# Nanobody mutations at the helical face of a TPR protein

The target is a TPR_REGION domain-containing protein from Strongyloidea, and the sequence used may be a single domain of it.

Target sequence: MVTKLTSAESLKDAGNDAMKREQWKEANDCYTDALHLTSDDDKTLRATLYRNRSLSRLKQGDFEGAESDCTKGMR

Starting nanobody (VHH): QVQLQESGGGLVQAGGSLRLSCAASGNIFSIDLMGWYRQAPGKERELVAGILSDGITFYADSVKGRFTISRDNAKNTVYLQMNSLKPEDTAVYYCAVEKFLGYDDSGESDYWGQGTQVTVSS

The two are predicted to dock like this:
Amino acid sequence: MVTKLTSAESLKDAGNDAMKREQWKEANDCYTDALHLTSDDDKTLRATLYRNRSLSRLKQGDFEGAESDCTKGMR
Amino acid sequence: QVQLQESGGGLVQAGGSLRLSCAASGNIFSIDLMGWYRQAPGKERELVAGILSDGITFYADSVKGRFTISRDNAKNTVYLQMNSLKPEDTAVYYCAVEKFLGYDDSGESDYWGQGTQVTVSS
């Protein structure tokens, strides 16, 4: 059995594709999983993930989560 | 490229009102966020309010019930109505466009206005 490796970058790309298809829950889940795979040293990648997740959270009506993510994604 | 121009700041007595405007030029997509941040002296810049092109809005807890954000999509302009102003609302207010960062060819960044001073006297 071949295990397909999933990186934070590939999950970010999957989340971005979901955003373009207006699949807000799918995007949110992808960004969340991507964040779990990052380290604290991945500051730029984490900021990008938070920025995009804030947008998907807004579309889902999770305004408190979106506000938190906006702050963490400020560039 | 997006350019932002704020207006409407000034000096107002506590309890008073001000209306800020932010005119945007350039490409702003439906999933991009337009909004307002503020920064008081010696403090970090903080989110105040945001709005999407479909009218979804959100606010920081500190301004809920007092501030209202609105958007005129035809003019690419965002407004912040600030009521019941308090001295702690004193800050430079910045309009911002926060772009979705997921297009393959994107060198896109956040865009900020130059800021407009709001001063609330007691």
């Amino acid at each position: 059995m071949v295990t397909k490796l999933t990186s934070a970058e590939s999950l970010k790309d999957a989340g971005n594709d979901a955003m373009k298809r207006e699949q807000w829950k799918e995007a949110n889940d992808c960004y969340t999983d991507a964040l779990h795979l990052t380290s604290d040293d991945d500051k730029t990648l984490r900021a990008t993930l938070y920025r995009n997740r804030s947008l998907s959270r807004l579309k889902q009506g999770d305004f408190e989560g979106a506000e938190s993510d906006c702050t963490k994604g400020m560039r | 490229q997006v350019q932002l121009q704020e207006s409407g700041g000034g000096l107002v007595q506590a309890g008073g009102s001000l209306r800020l405007s932010c005119a945007a030029s350039g490409n702003i997509f439906s999933i991009d966020l337009m909004g307002w941040y503020r920064q008081a002296p010696g403090k970090e810049r903080e989110l105040v309010a945001g709005i999407l092109s479909d009218g979804i809005t959100f606010y920081a807890d500190s301004v809920k019930g007092r501030f209202t954000i609105s958007r005129d999509n035809a003019k690419n302009t965002v407004y912040l109505q600030m009521n019941s102003l308090k001295p702690e609302d004193t800050a430079v207010y910045y309009c911002a466009v926060e772009k979705f960062l997921g297009y393959d060819d994107s060198g896109e960044s956040d865009y900020w206005g130059q800021g407009t001073q709001v001063t609330v006297s007691s």

The site is helical. It combines nonpolar target residues (M19, L55, L58, F63, M74) with charged ones (K20, R51, K59, E67). Numbering is sequential along each chain and follows no antibody scheme.

All structures, and all effects of mutations on binding, are computed rather than measured. In each round a script mutates the template, meaning the best nanobody so far. Mutations always refer to the binder, and target residues are identified as such.

## CDR3 and the surface around target K20 and R51

Round 1 combines I56N, F100L, L101P and G102P. In the template, CDR2 residue I56 rests on target K59 and F63. In CDR3, F100 lies against target N16, M19, K20, N52 and L55, and L101 against target T48, R51 and R75. L101 and G102 make backbone hydrogen bonds to target N52 and K20, respectively. The mutant is predicted to be a poorer binder than the template and is not kept. It has no reliable pose, and the loss cannot be assigned to any one mutation.

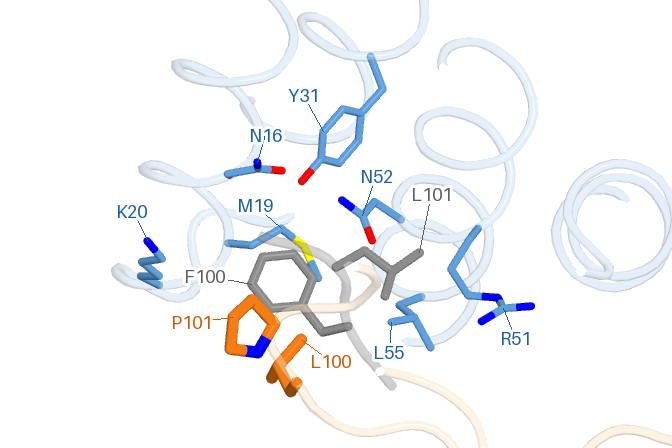
F100L and L101P overlaid on the template pose near target M19, R51 and N52, with old side chains gray, new ones orange and target residues blue. In every panel, a dashed line is a polar contact in that particular model; only those that persist from model to model count as bonds in the text.

Round 2 introduces E98D, F100Q, G102E and Y103K, all in CDR3. E98 forms a salt bridge with target R51, while the other three residues all contact target K20. Predicted binding is greatly diminished, and the template stands. The mutant cannot be placed with confidence, but replacing two aromatic rings with polar side chains plausibly costs packing.

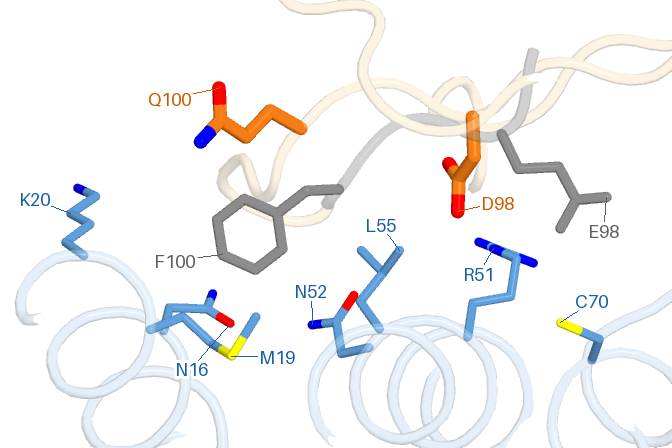
F100Q and E98D with target M19, K20, R51 and L55.

Round 3 tests L52Y, T57V, L101Y and G102E. In CDR2, L52 contacts target L58 and K59, and T57 grazes target F63; L101 and G102 supply the backbone bonds to target N52 and K20. In the model this mutant looks like a long step backward, and it is dropped. Its contacts are unresolved, so the cause remains open.

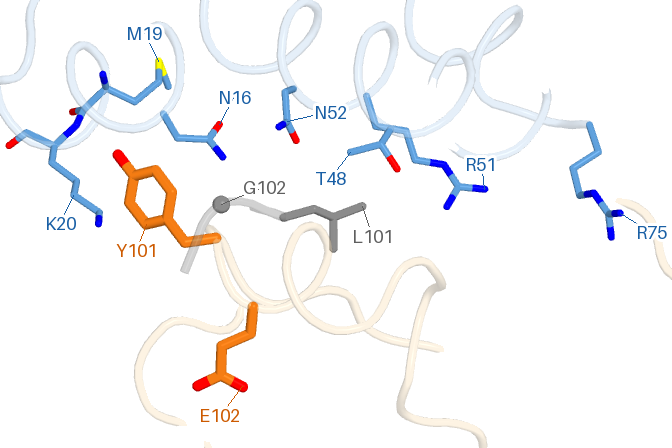
L101Y and G102E with target K20, T48, R51 and N52.

Round 4 makes G102Q alone, adding a polar side chain where the backbone bonds to target K20. G102Q is predicted to be unfavorable for binding and is not adopted. No dependable pose emerges. Glycine takes little room and reaches backbone angles that other residues disfavor, and either property may matter here.

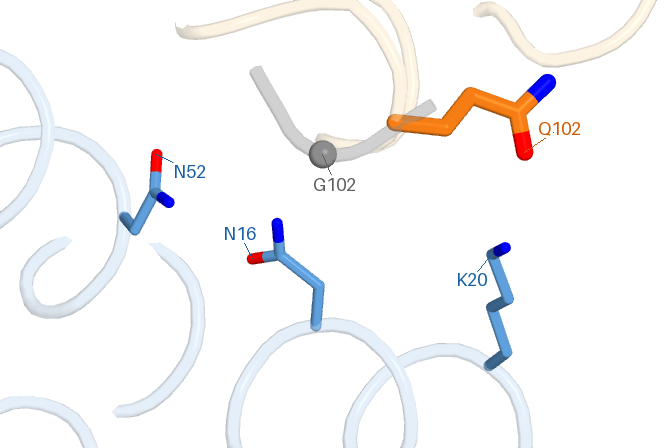
G102Q with target N16, K20 and N52.

Round 5 makes D110L, replacing a CDR3 aspartate that, like E98, forms a salt bridge with target R51. For this binder, D110L is expected to hinder binding severely, so aspartate stays. The position of the leucine is uncertain. Losing the charge pair is a likely cost in this template.

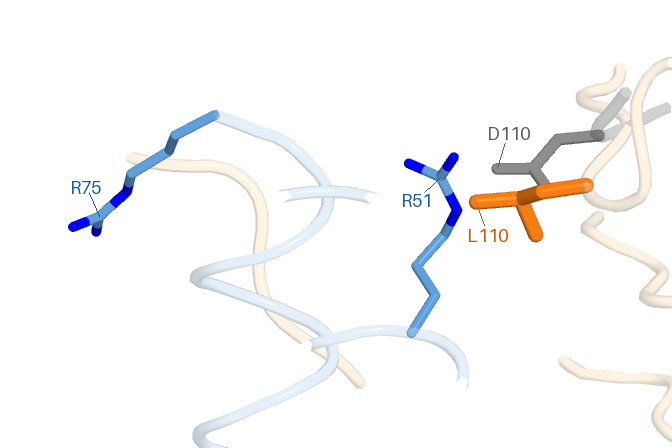
D110L with target R51 and R75.

Round 6 tests G102D, placing an acid at the glycine that bonds to target K20. The prediction is a poorer binder than the template, which is retained. No confident model shows the aspartate pairing with the lysine. As with glutamine, the presence of a side chain may itself be the difficulty.

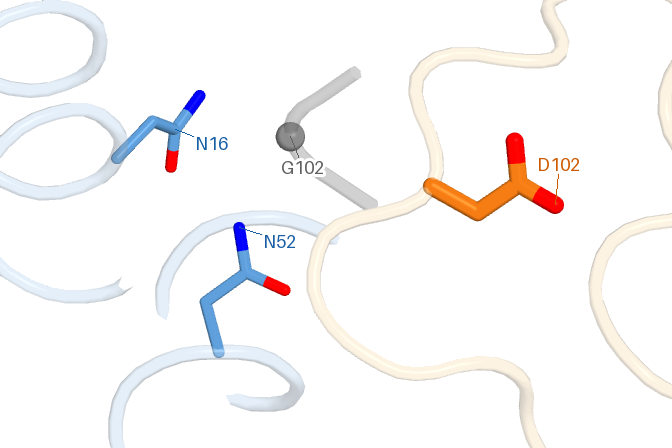
G102D overlaid on the template pose, with target N16 and N52.

## The CDR loops, target L58 and K59, and the K20 edge

Round 7 combines L52W, D54Y, K99D and D110Q. L52 lies on target L58 and K59, and CDR2 residue D54 forms a salt bridge with that lysine. K99 only brushes target R51, the partner of D110. Computed binding is sharply diminished, and the set is discarded. The pose is undetermined; removing both salt-bridging aspartates may contribute, as may the bulk of tryptophan.

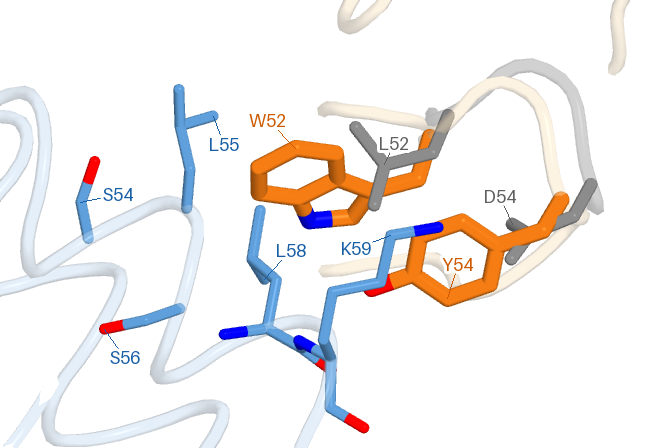
L52W and D54Y overlaid on the template pose, with target L55, L58 and K59.

Round 8 makes L33F in CDR1, where the leucine meets target L58. The modelled mutant looks like a step backward, and leucine is kept. Without a trustworthy pose, one can only infer that a rigid ring fits this aliphatic contact less well.

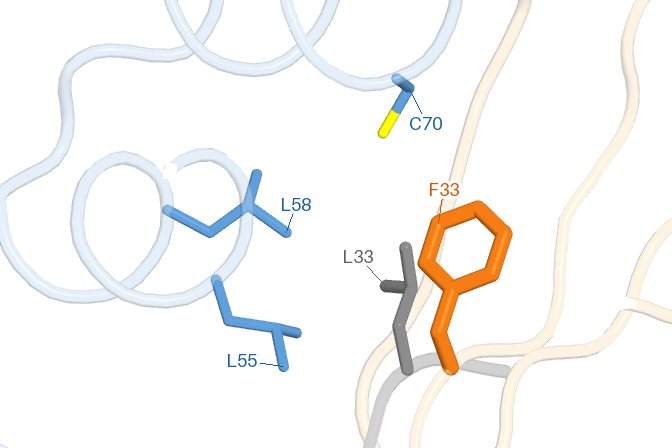
L33F with target L55, L58 and C70.

Round 9 introduces D54K, F100L, G102L and D104M. D54 pairs with target K59, F100 covers the patch around target M19, and G102 bonds to target K20; D104 has no persistent contact. The combination is predicted to be highly unfavorable and is set aside. No pose is established, though repulsion between lysines and a disturbed CDR3 are both possible causes.

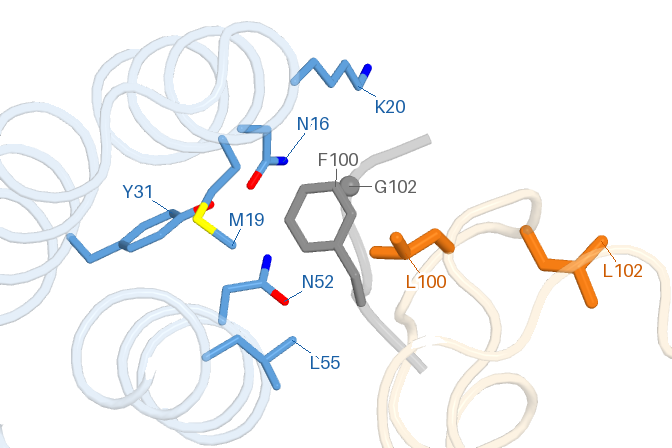
F100L and G102L overlaid on the template pose, with target M19, K20 and L55.

Round 10 tests S30Y, L52R, T57S and F58S. S30 in CDR1 makes no lasting contact. In CDR2, L52 meets target L58 and K59, T57 skims target F63, and F58 rests on target L58, F63 and E67. These mutations are expected to hinder binding greatly, and none is kept. The new contacts are unknown, but two hydrophobic residues facing a largely nonpolar patch become polar, which may explain the loss.

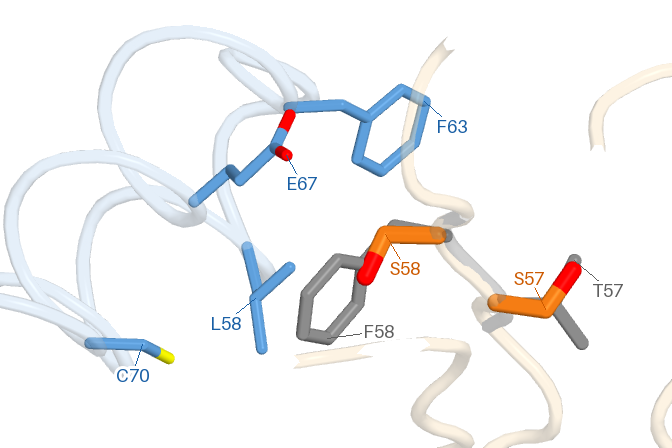
F58S and T57S overlaid on the template pose, with target L58, F63 and E67.

Round 11 makes D54R alone, reversing the charge opposite target K59. This is predicted to leave a much poorer binder than the template, so D54 remains. Although the complex is not reliably modelled, the result is consistent with trading a salt bridge for repulsion between positive charges.

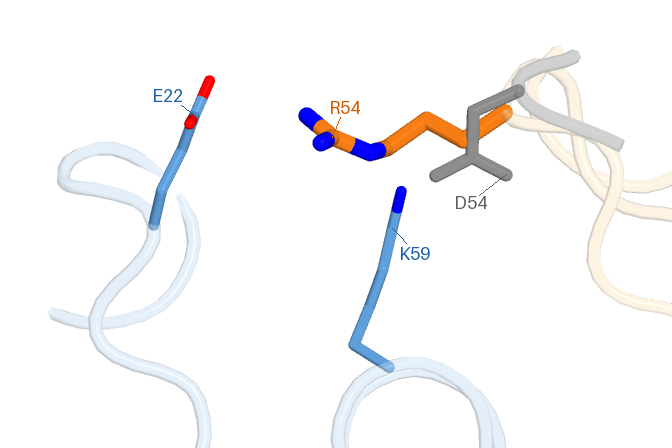
D54R overlaid on the template pose, with target E22 and K59.

Round 12 combines L52V, D54K, Y59D and L101Q. L52 and D54 both engage target K59, binder Y59 lightly touches target E67, and L101 lies along target T48, R51 and R75. Modelled binding is strongly diminished, and the template is unchanged. No clear pose is found. Round 11 makes the charge reversal at binder position 54 a suspect, but D54K is not isolated here.

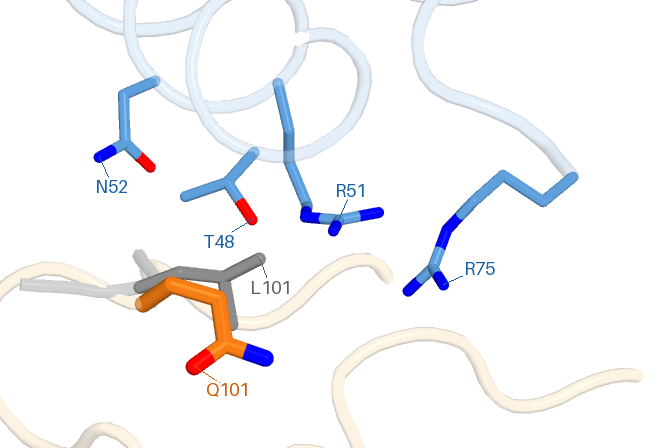
L101Q with target T48, R51, N52 and R75.

Round 13 tests G102L, a hydrophobic replacement for the glycine bonded to target K20. By prediction it is a step backward, and glycine is retained. The pose is again uncertain. Polar, acidic and nonpolar substitutions give similar outcomes, which suggests a constraint of space or backbone shape.

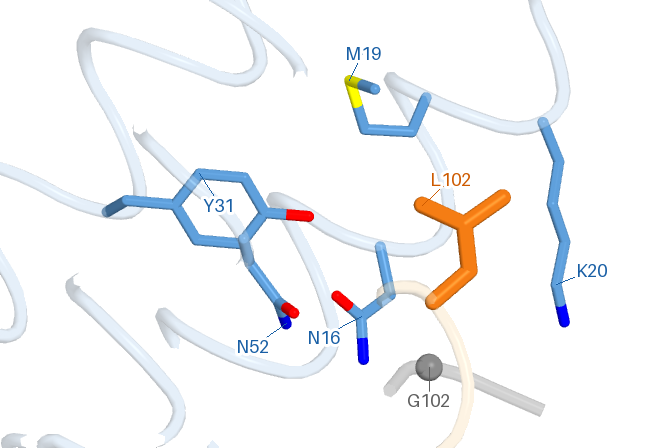
G102L with target N16, M19, K20 and N52.

## CDR2 and the patch around target F63

Round 14 makes F58L, exchanging the ring that lies on target L58, F63 and E67 for a smaller, branched side chain. F58L is predicted to be highly favorable for binding, and this mutant becomes the template.

Binder L58 keeps those partners and adds target A66. Elsewhere, binder I31 gains contact with target L55, while binder I56 loses target F63. Leucine probably sits more closely against the helical surface, where the small alanine leaves room, and may let the neighboring loops settle differently.

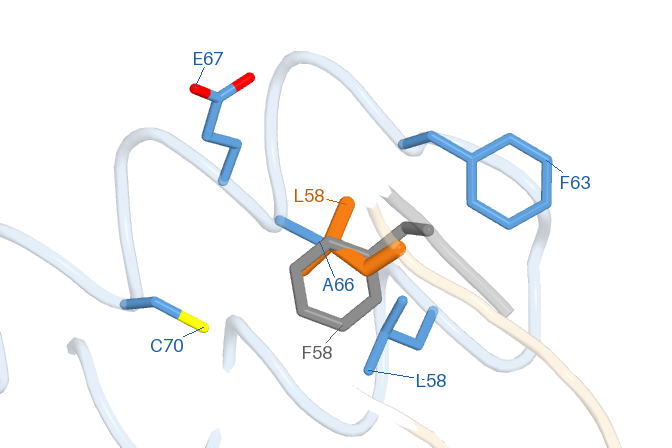
F58L with target L58, F63, A66 and E67.

## CDR3 at target R51 and N52

Round 15 makes L101P. In the new template, L101 contacts target T48 and R51 and forms a backbone hydrogen bond to target N52. For this binder, L101P is computed to hinder binding severely, and the mutant is not kept.

The proline only grazes target N16 and N52. Binder D110 gains packing against target R51 but loses a hydrogen bond to the backbone of target R75. Binder K99 loses its backbone bond to target R51, and binder I31 leaves target L55. Proline lacks an amide hydrogen and restricts the backbone, so it may unsettle the loop in this sequence context.

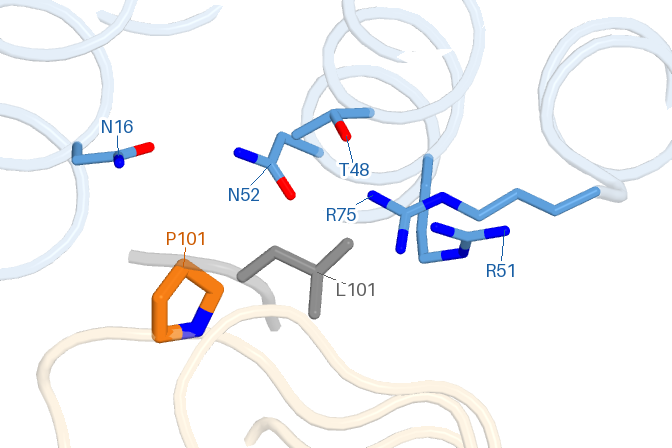
L101P with target N16, T48, R51 and N52.

Round 16 combines L52T, E98Q, L101P and D110L. L52 rests on target L58 and K59, E98 on target R51, and L101 on target T48 and R51. D110 forms a salt bridge with target R51 and bonds to the backbone of target R75. The mutant is predicted to be a better binder than the template, and all four mutations are carried forward with F58L.

T52 makes only slight contact with target L55, L58 and K59. Q98 lies against target R51 and hydrogen-bonds to its backbone, L110 packs against the same arginine, and binder S109 gains a hydrogen bond to it. P101 now sits on target M19 and N52. Binder D32 gains target L55 and I56 regains target F63, whereas I31 loses target M19, W24 and L55.

D110L and L101P are each strongly unfavorable in the earlier single-mutation predictions, so their effects appear to depend on context. Neutralizing both acids may let CDR3 hold the arginine through packing and hydrogen bonds, in a shape that accommodates proline. No individual mutation can be credited.

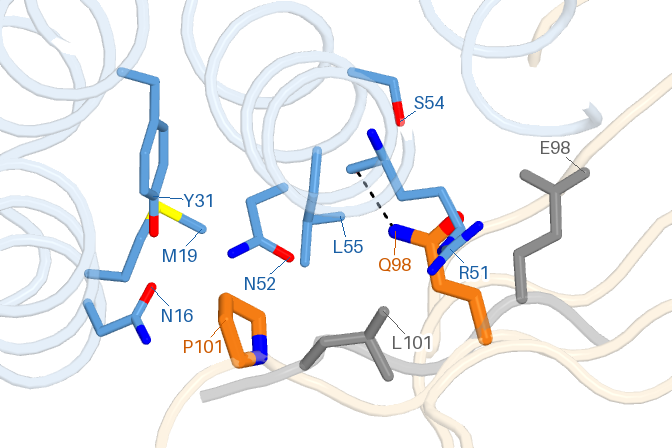
L101P and E98Q with target M19, R51 and N52.

## The nonpolar surface from target F63 to M19

Round 17 makes L58M in the binder, whose leucine contacts target L58, F63, A66 and E67. Predicted binding is diminished, and leucine stays. Methionine keeps target L58 and A66 and reaches target C70, but gives up target F63 and E67. The longer, unbranched chain seems to cover this patch less well despite being hydrophobic too.

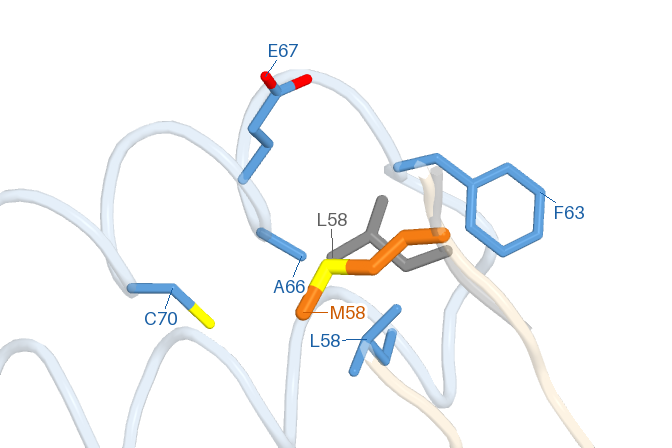
Binder mutation L58M with target L58, F63, A66, E67 and C70.

Round 18 introduces D32V, L33Y, P101H and G102Q. In CDR1, D32 and L33 contact target L55 and L58, respectively. P101 sits on target M19 and N52, and G102 bonds to target K20. The computed result is a large step backward, and the template is kept. The mutant has no dependable pose. Rounds 4 and 8 cast suspicion on G102Q and on a ring at binder position 33, but the contributions cannot be separated.

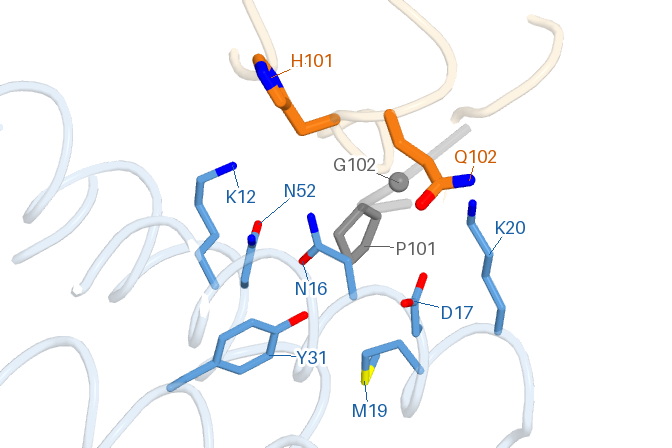
P101H and G102Q overlaid on the template pose, with target N16, M19, K20 and N52.

Round 19 tests S53G, L58N, Q98M and P101L. S53 in CDR2 has no stable contact, and binder L58 covers target L58, F63, A66 and E67. Q98 holds target R51, and P101 meets target M19 and N52. The set is predicted to be highly unfavorable and is not adopted.

The nanobody takes a different pose, with G53 still making no steady contact. N58 touches target F63 and bonds to the backbone of target G61, M98 moves to target L58, A66 and C70, and L101 meets target R51. Changing the CDR2 and CDR3 anchors together probably removes support for the earlier orientation.

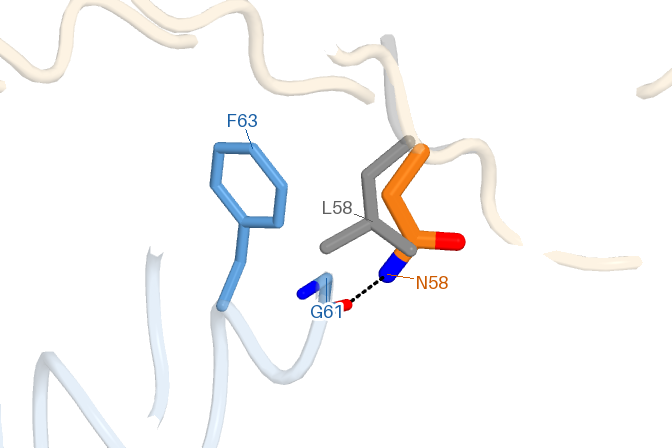
L58N with target G61 and F63, with the template overlaid on the new pose.

## What the site favors

The best design is the round 16 template, which carries L52T, F58L, E98Q, L101P and D110L. It is predicted to bind far better than the starting nanobody, and its interface is modelled with confidence.

Final sequence: QVQLQESGGGLVQAGGSLRLSCAASGNIFSIDLMGWYRQAPGKERELVAGITSDGITLYADSVKGRFTISRDNAKNTVYLQMNSLKPEDTAVYYCAVQKFPGYDDSGESLYWGQGTQVTVSS

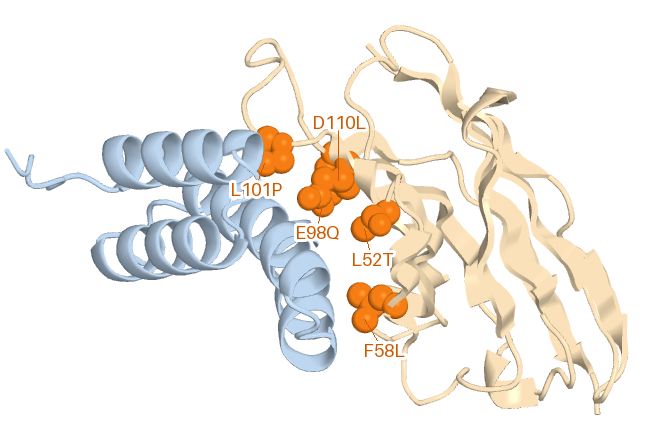
The whole final complex, with the target pale blue, the binder pale orange and side chains that differ from the start as orange spheres.

The predictions favor compact aliphatic side chains against target L58, F63 and A66. Leucine at binder position 58 is preferred to phenylalanine or methionine, and leucine at 33 to phenylalanine, with I56 alongside. They also favor an acid at binder position 54, opposite target K59, and glycine at 102, beside target K20. Binder F100 covers target M19 and L55, and Y103 lies on target K20, although neither is mutated alone. The framework adds untested contacts, with Y37, R45 and W112 on target M74 and L47 on target E67 and C70.

Around target R51, the favored arrangement is a neutral set of binder Q98, S109 and L110, accompanied by P101 and T52, and the evidence supports it only as a group. The predictions argue against introducing L101P or D110L alone, and against a positive charge at binder position 54, an aromatic ring at 33 or a side chain at 102.